User: How can a small helical binder hold a site where greasy side chains lie among charged and polar ones? The target is a DUF3143 domain-containing protein from Cyanobacteriota, and the binder has 89 residues.

Target sequence: MPLLSPDAPLYNHTLPQIEQWLKDQGCQQDEAQPHCWHVQRPSWQAELSLDVEQITVRYIAASENRQDVQRSFKYSLSREDIEQAVFSGP

Starting binder: SEVENMSEEEREEWAIALRILQFVYRVVKNGGRSFSEEELREAMALADILGSEELKRYLRAFREAVKRGEIGLRVFLRGVRALRKALRR

Reply: It has to cover the nonpolar patches while giving the polar groups partners. The target offers Leu15, Ile18 and Glu19 on a helical stretch, a loop running from Ala32 to His35, and a patch around Leu50, Asp51 and Val52. The binder meets them with its first and fourth helices. All structures and outcomes here come from structure prediction, with no measurement of binding. Each step is compared with the reference, the best design up to that point.

User: What happens with valine 80 to tryptophan, on the binder's fourth helix?

Reply: It comes out far behind in the prediction. Val80 rests against the target's His35, whereas the tryptophan variant cannot be placed reliably on the target. The large indole ring probably needs more room than this spot offers.

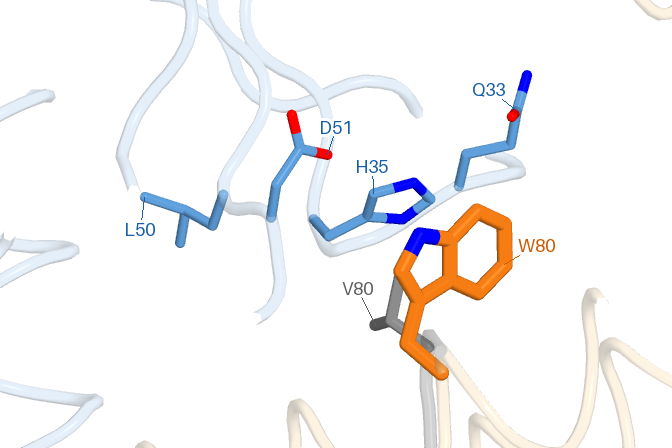
Valine 80 to tryptophan near target His35, Leu50 and Asp51, with the old side chain gray, the new one orange and target residues blue. Each close-up shows one of several predicted models, with close polar atoms joined by dashes; the text follows the consensus of the predictions, so the two can differ.

User: And leucine 21 to phenylalanine, on the first helix?

Reply: It underperforms in silico. Leu21 fits against the target's Pro34 and His35, and with phenylalanine the binding geometry becomes uncertain. Both side chains are hydrophobic, so shape is the likely issue.

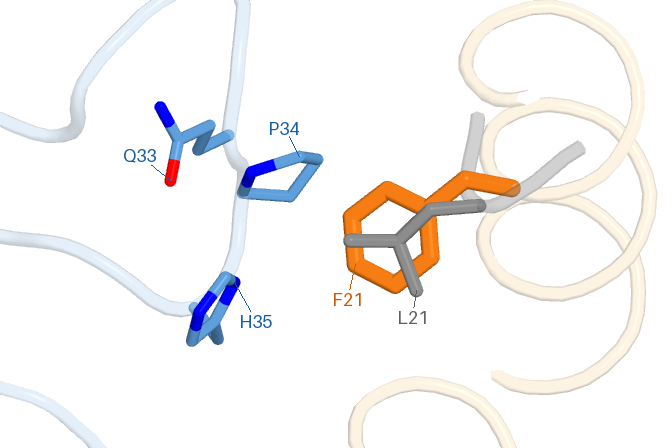
Leucine 21 to phenylalanine beside target Gln33, Pro34 and His35.

User: What about leucine 18 to isoleucine, on the same helix?

Reply: This is predicted to be tolerated, with essentially no change. Leu18 lies against the target's Gln33, and isoleucine keeps that contact while also reaching Ala32. The position seems to accept either branching pattern. With no gain, the starting design remains the reference.

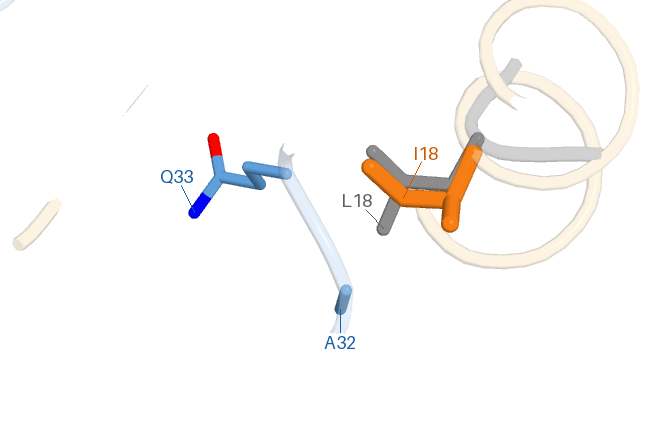
Leucine 18 to isoleucine beside target Ala32 and Gln33.

User: How do leucine 77 to alanine and arginine 78 to valine fare together?

Reply: The modelled interaction gets weaker. On the fourth helix, Leu77 nestles among the target's Leu50, Asp51, Val52 and Tyr75, while Arg78 only grazes Val52. The variant has no dependable placement. Alanine would leave much of that patch uncovered, though the effects of the two mutations cannot be separated.

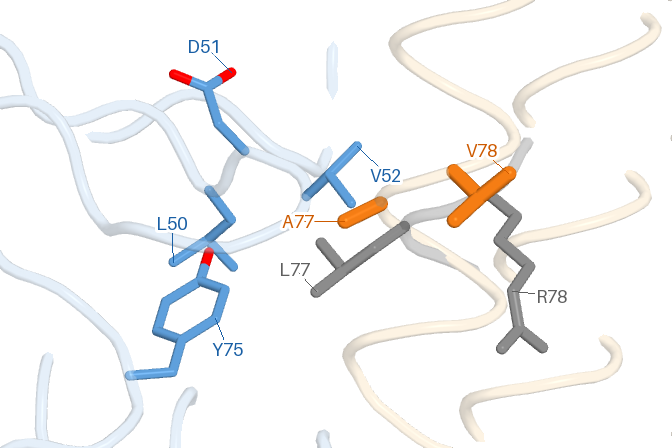
Leucine 77 to alanine and arginine 78 to valine near target Leu50, Asp51, Val52 and Tyr75.

User: And leucine 77 to isoleucine with valine 80 to alanine?

Reply: The pair is predicted to be severely damaging, and no convincing complex forms. Isoleucine changes the shape presented to the target's Leu50, Val52 and Tyr75, while alanine offers less surface to its His35. Either could loosen the fourth helix's hold.

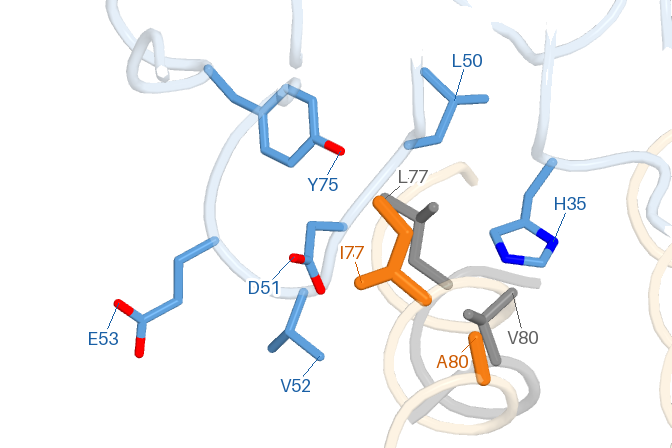
Leucine 77 to isoleucine and valine 80 to alanine near target His35, Leu50, Val52 and Tyr75.

User: What follows from tyrosine 25 to asparagine with valine 28 to tyrosine, both on the first helix?

Reply: They underperform badly in silico. Tyr25 lies against the target's Leu15, Glu19 and Pro34 and hydrogen bonds to its Glu19 and Gln29, while Val28 just brushes Leu15. The variant's position on the target is unresolved. Asparagine lacks tyrosine's ring and reach, but new bulk at position 28 may also contribute.

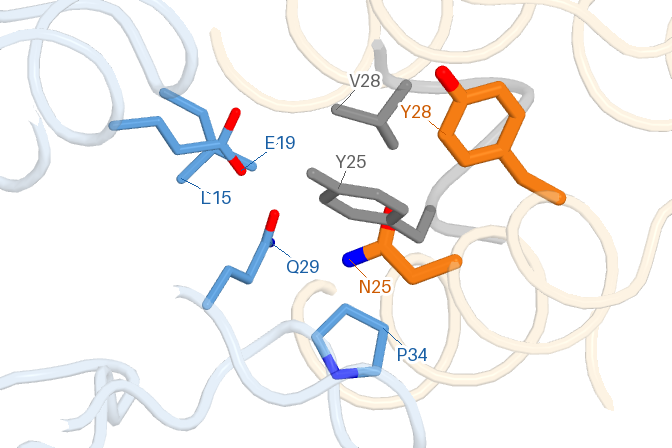
Tyrosine 25 to asparagine and valine 28 to tyrosine near target Leu15, Glu19, Gln29 and Pro34.

User: How about arginine 74 to glutamate plus leucine 77 to glutamate?

Reply: The modelled interaction gets much weaker, leaving no trustworthy arrangement. Arg74, also on the fourth helix, has only a glancing contact with the target's Tyr11. Glutamate at 77 would bring a negative charge to a largely nonpolar patch beside the target's acidic Asp51. That is a plausible cause, although the charge reversal at 74 may matter too.

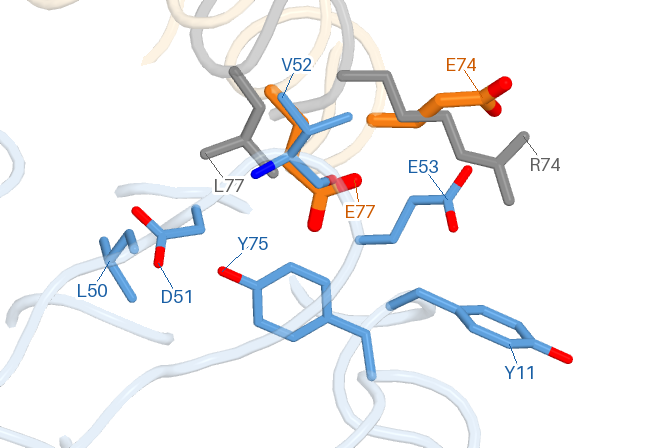
Arginine 74 and leucine 77 each changed to glutamate, near target Tyr11, Leu50, Asp51 and Val52.

User: What does arginine 78 to histidine do?

Reply: It comes out ahead in the prediction. Where arginine skims the target's Val52, histidine settles against it. A compact, mostly uncharged ring may suit that nonpolar side chain better than a long, flexible cation does. His78 becomes part of the reference.

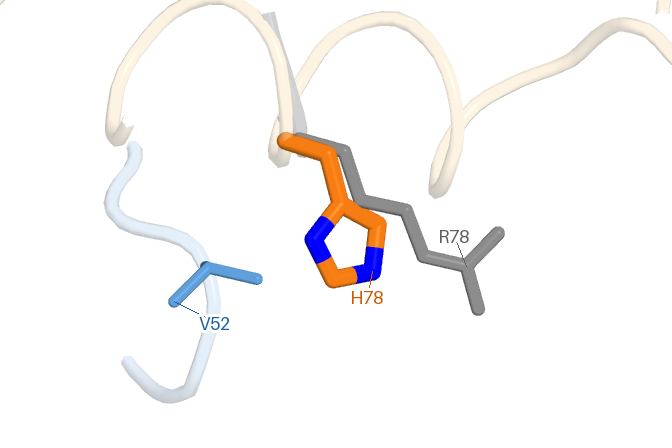
Arginine 78 to histidine beside target Val52.

User: And glutamine 22 to leucine with phenylalanine 76 to tyrosine?

Reply: Together they fall far behind in the prediction. Gln22, on the first helix, hydrogen bonds to the backbone of the target's Ala32. Phe76, on the fourth, sits against the target's Leu15, Pro34 and His35. The variant cannot be positioned with any certainty. Leucine's side chain cannot form that bond, and tyrosine may bury a hydroxyl without a partner, so either could be responsible.

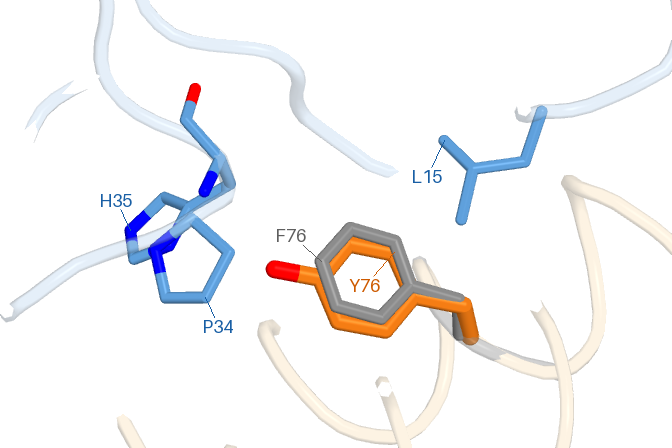
Phenylalanine 76 to tyrosine near target Leu15, Pro34 and His35.

User: What about leucine 77 to isoleucine by itself?

Reply: It is predicted to be highly damaging. Leucine's fit among the target's Leu50, Asp51, Val52 and Tyr75 gives way to an ill-defined complex. Isoleucine is the same size but branches nearer the backbone, which may spoil the fit and is less favorable in a helix. This mutation could be enough to explain the earlier loss with alanine at 80.

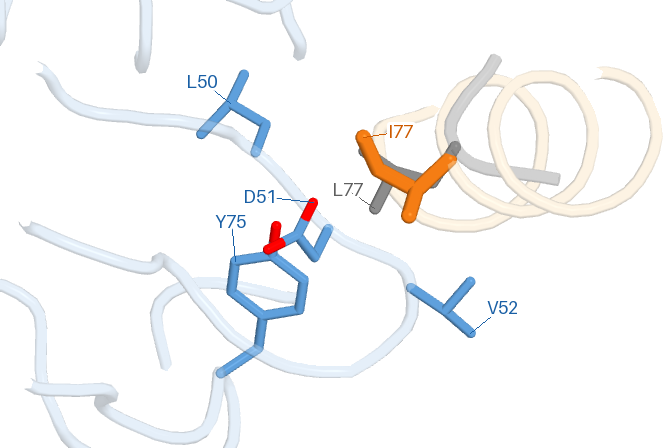
Leucine 77 to isoleucine among target Leu50, Asp51, Val52 and Tyr75.

User: How does glutamine 22 to asparagine with valine 28 to leucine turn out?

Reply: The combination underperforms by a wide margin in silico. Asn22 keeps the hydrogen bond to the target's Ala32 backbone and adds contact with Pro34. Leu28 loses valine's light touch on the target's Leu15 and finds no stable replacement. These modest changes do not explain so large a drop.

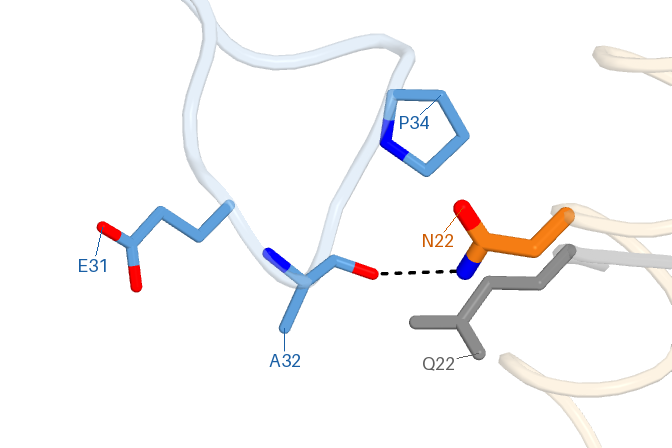
Glutamine 22 to asparagine near target Glu31, Ala32 and Pro34.

User: And tryptophan 14 to tyrosine, on the first helix?

Reply: The modelled interaction gets stronger. Tryptophan hardly reaches the target's Gln33, whereas tyrosine lies against it and forms a hydrogen bond. That bond may help, or the benefit may come from removing the bulky indole. The reference now carries Tyr14 and His78.

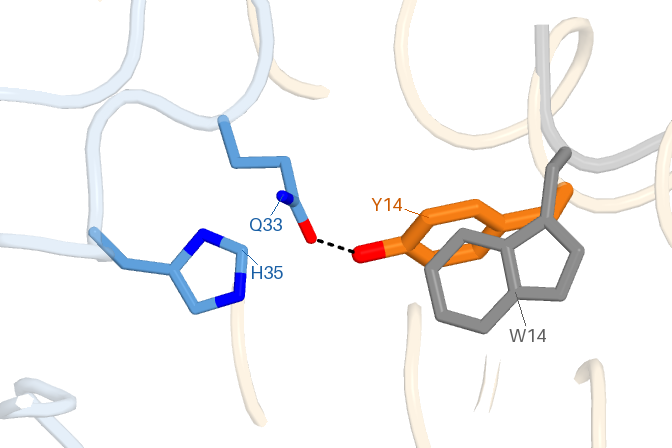
Tryptophan 14 to tyrosine near target Gln33 and His35.

User: What if the next mutation is tyrosine 14 to threonine?

Reply: It comes out about level in the prediction. Threonine gives up both the hydrogen bond and the packing with the target's Gln33, and makes no lasting contact elsewhere. Those interactions therefore look dispensable, and the previous gain may owe more to losing tryptophan. The reference keeps Tyr14.

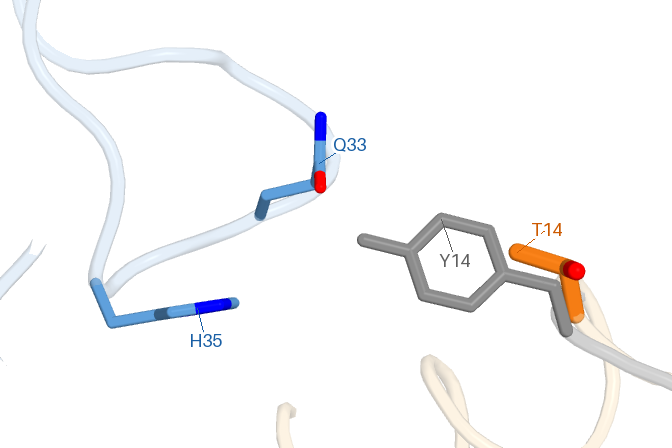
Tyrosine 14 to threonine near target Gln33 and His35.

User: What does leucine 73 to methionine do on the fourth helix?

Reply: It makes the modelled interaction far weaker. Methionine touches the target's Leu15 and Ile18 just as leucine does, but the binder's Leu21 loses contact with the target's His35. The longer, unbranched side chain may shift how the binder sits, disturbing another part of the interface.

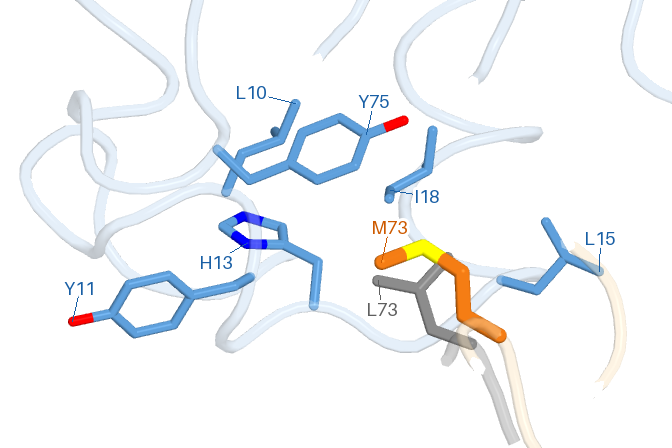
Leucine 73 to methionine near target Tyr11, Leu15 and Ile18.

User: And glutamine 22 to threonine with leucine 73 to lysine?

Reply: This pair is predicted to do major damage, with no reliable binding geometry. Threonine may be too short for glutamine's bond to the target's Ala32 backbone, and lysine brings a charge to the target's greasy Leu15 and Ile18. The methionine result makes position 73 a suspect, without clearing position 22.

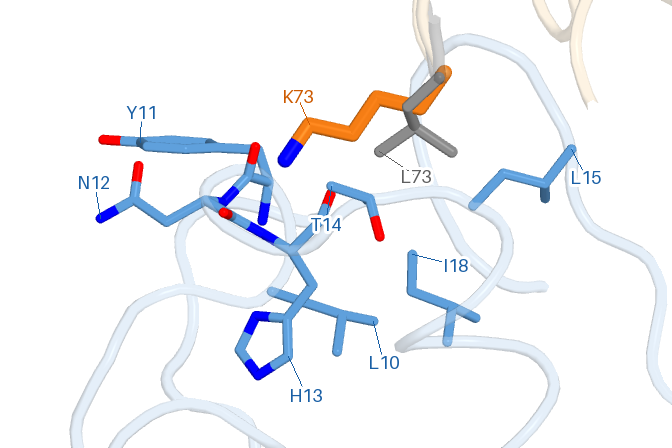
Leucine 73 to lysine near target Leu15 and Ile18, with the variant laid onto the earlier design's pose.

User: How does leucine 77 to isoleucine fare now that the reference has Tyr14?

Reply: Again it comes out far behind in the prediction. Leucine's seat by the target's Leu50, Val52 and Tyr75 is replaced by an uncertain placement. The mutation on the first helix evidently does not relax the shape requirement here.

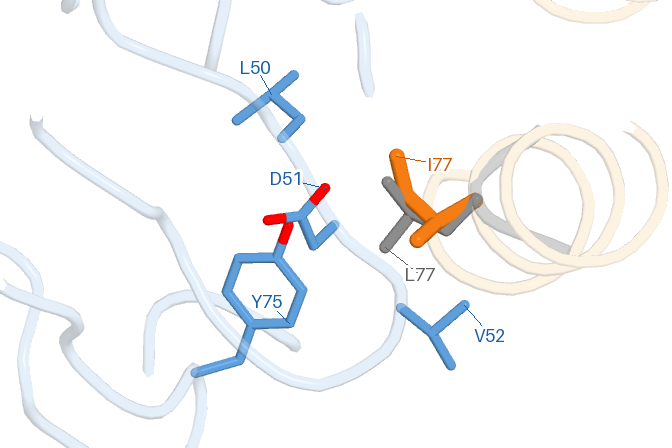
Leucine 77 to isoleucine beside target Leu50, Asp51, Val52 and Tyr75.

User: What about leucine 21 to methionine with arginine 84 to lysine?

Reply: They underperform heavily in silico. Met21 still lies against the target's Pro34 and His35. On the fourth helix, Lys84 retains arginine's salt bridge to the target's Asp51 but drops its hydrogen bond to Ser49. Either that loss or methionine's greater flexibility could matter, and the contacts do not settle which.

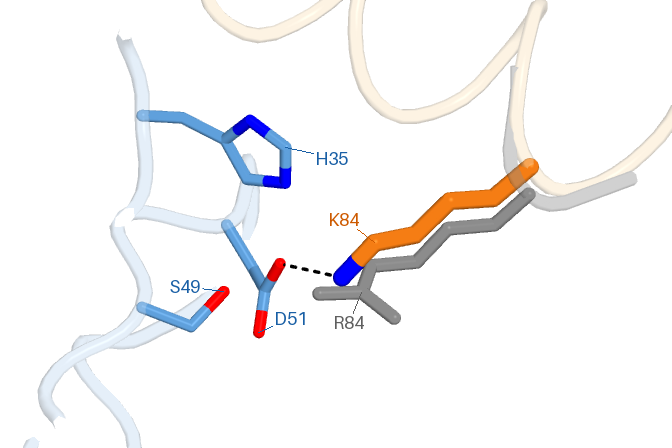
Arginine 84 to lysine near target His35, Ser49 and Asp51.

User: And glutamine 22 to asparagine with arginine 84 to lysine?

Reply: This pairing is predicted to be advantageous. Asn22 holds the hydrogen bond to the target's Ala32 backbone and also meets Pro34, perhaps because the shorter amide fits closer to the loop. Lys84 keeps the salt bridge to the target's Asp51 without the bond to Ser49. Both join the reference, though neither can be credited alone. Each also appears in a heavy loss, which casts suspicion on their partners there, Leu28 and Met21, without proving the case.

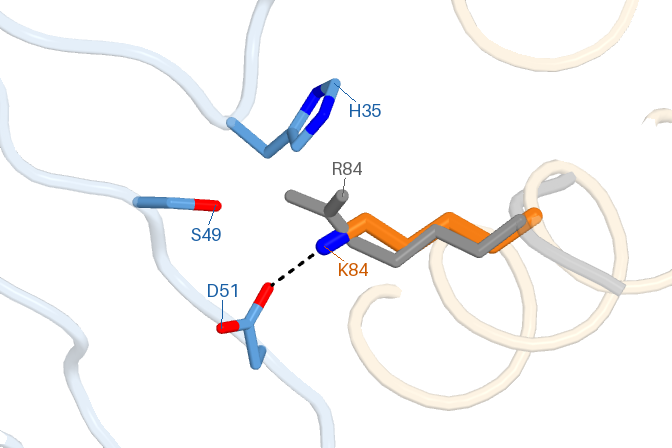
Arginine 84 to lysine beside target His35, Ser49 and Asp51.

User: Which design is best overall?

Reply: The one combining tryptophan 14 to tyrosine, glutamine 22 to asparagine, arginine 78 to histidine and arginine 84 to lysine. It comes out far ahead of the starting binder in the prediction, and its interface is modelled with confidence.

Final binder: SEVENMSEEEREEYAIALRILNFVYRVVKNGGRSFSEEELREAMALADILGSEELKRYLRAFREAVKRGEIGLRVFLHGVRALKKALRR

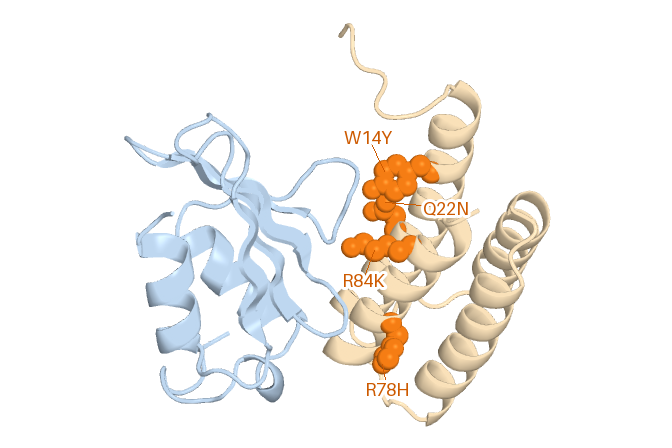
The final complex, with the target pale blue, the binder pale orange and side chains that differ from the start as orange spheres.

User: So what does this target want from a binder?

Reply: The predictions favor a closely fitted hydrophobic center. That means binder Leu21 against the target's Pro34 and His35, Leu73 against its Leu15 and Ile18, and Leu77 against its Leu50, Val52 and Tyr75. Binder Phe76 and the small Val80 complete the cover over the target's His35. Binder Tyr25 supplies both a ring and hydrogen bonds, although it and Phe76 change only in paired mutations, so their individual importance is less certain.

Around that center, the favored design has an amide at 22 for the target's Ala32 backbone, histidine at 78 against its Val52, and positive charges at 29 and 84 for its Glu19 and Asp51. Binder Arg81 also lies against the target's Val52, but neither it nor Lys29 is varied. There is some latitude at 18, which accepts leucine or isoleucine, and at 14, where tyrosine and threonine do about equally well.

The predictions disfavor extra bulk at 21 or 80 and, less directly, charges at 73 or 77 and larger residues at 28. Even the conservative swaps to methionine at 73 and isoleucine at 77 are very costly in the model, suggesting that this site needs the right shape as well as hydrophobicity.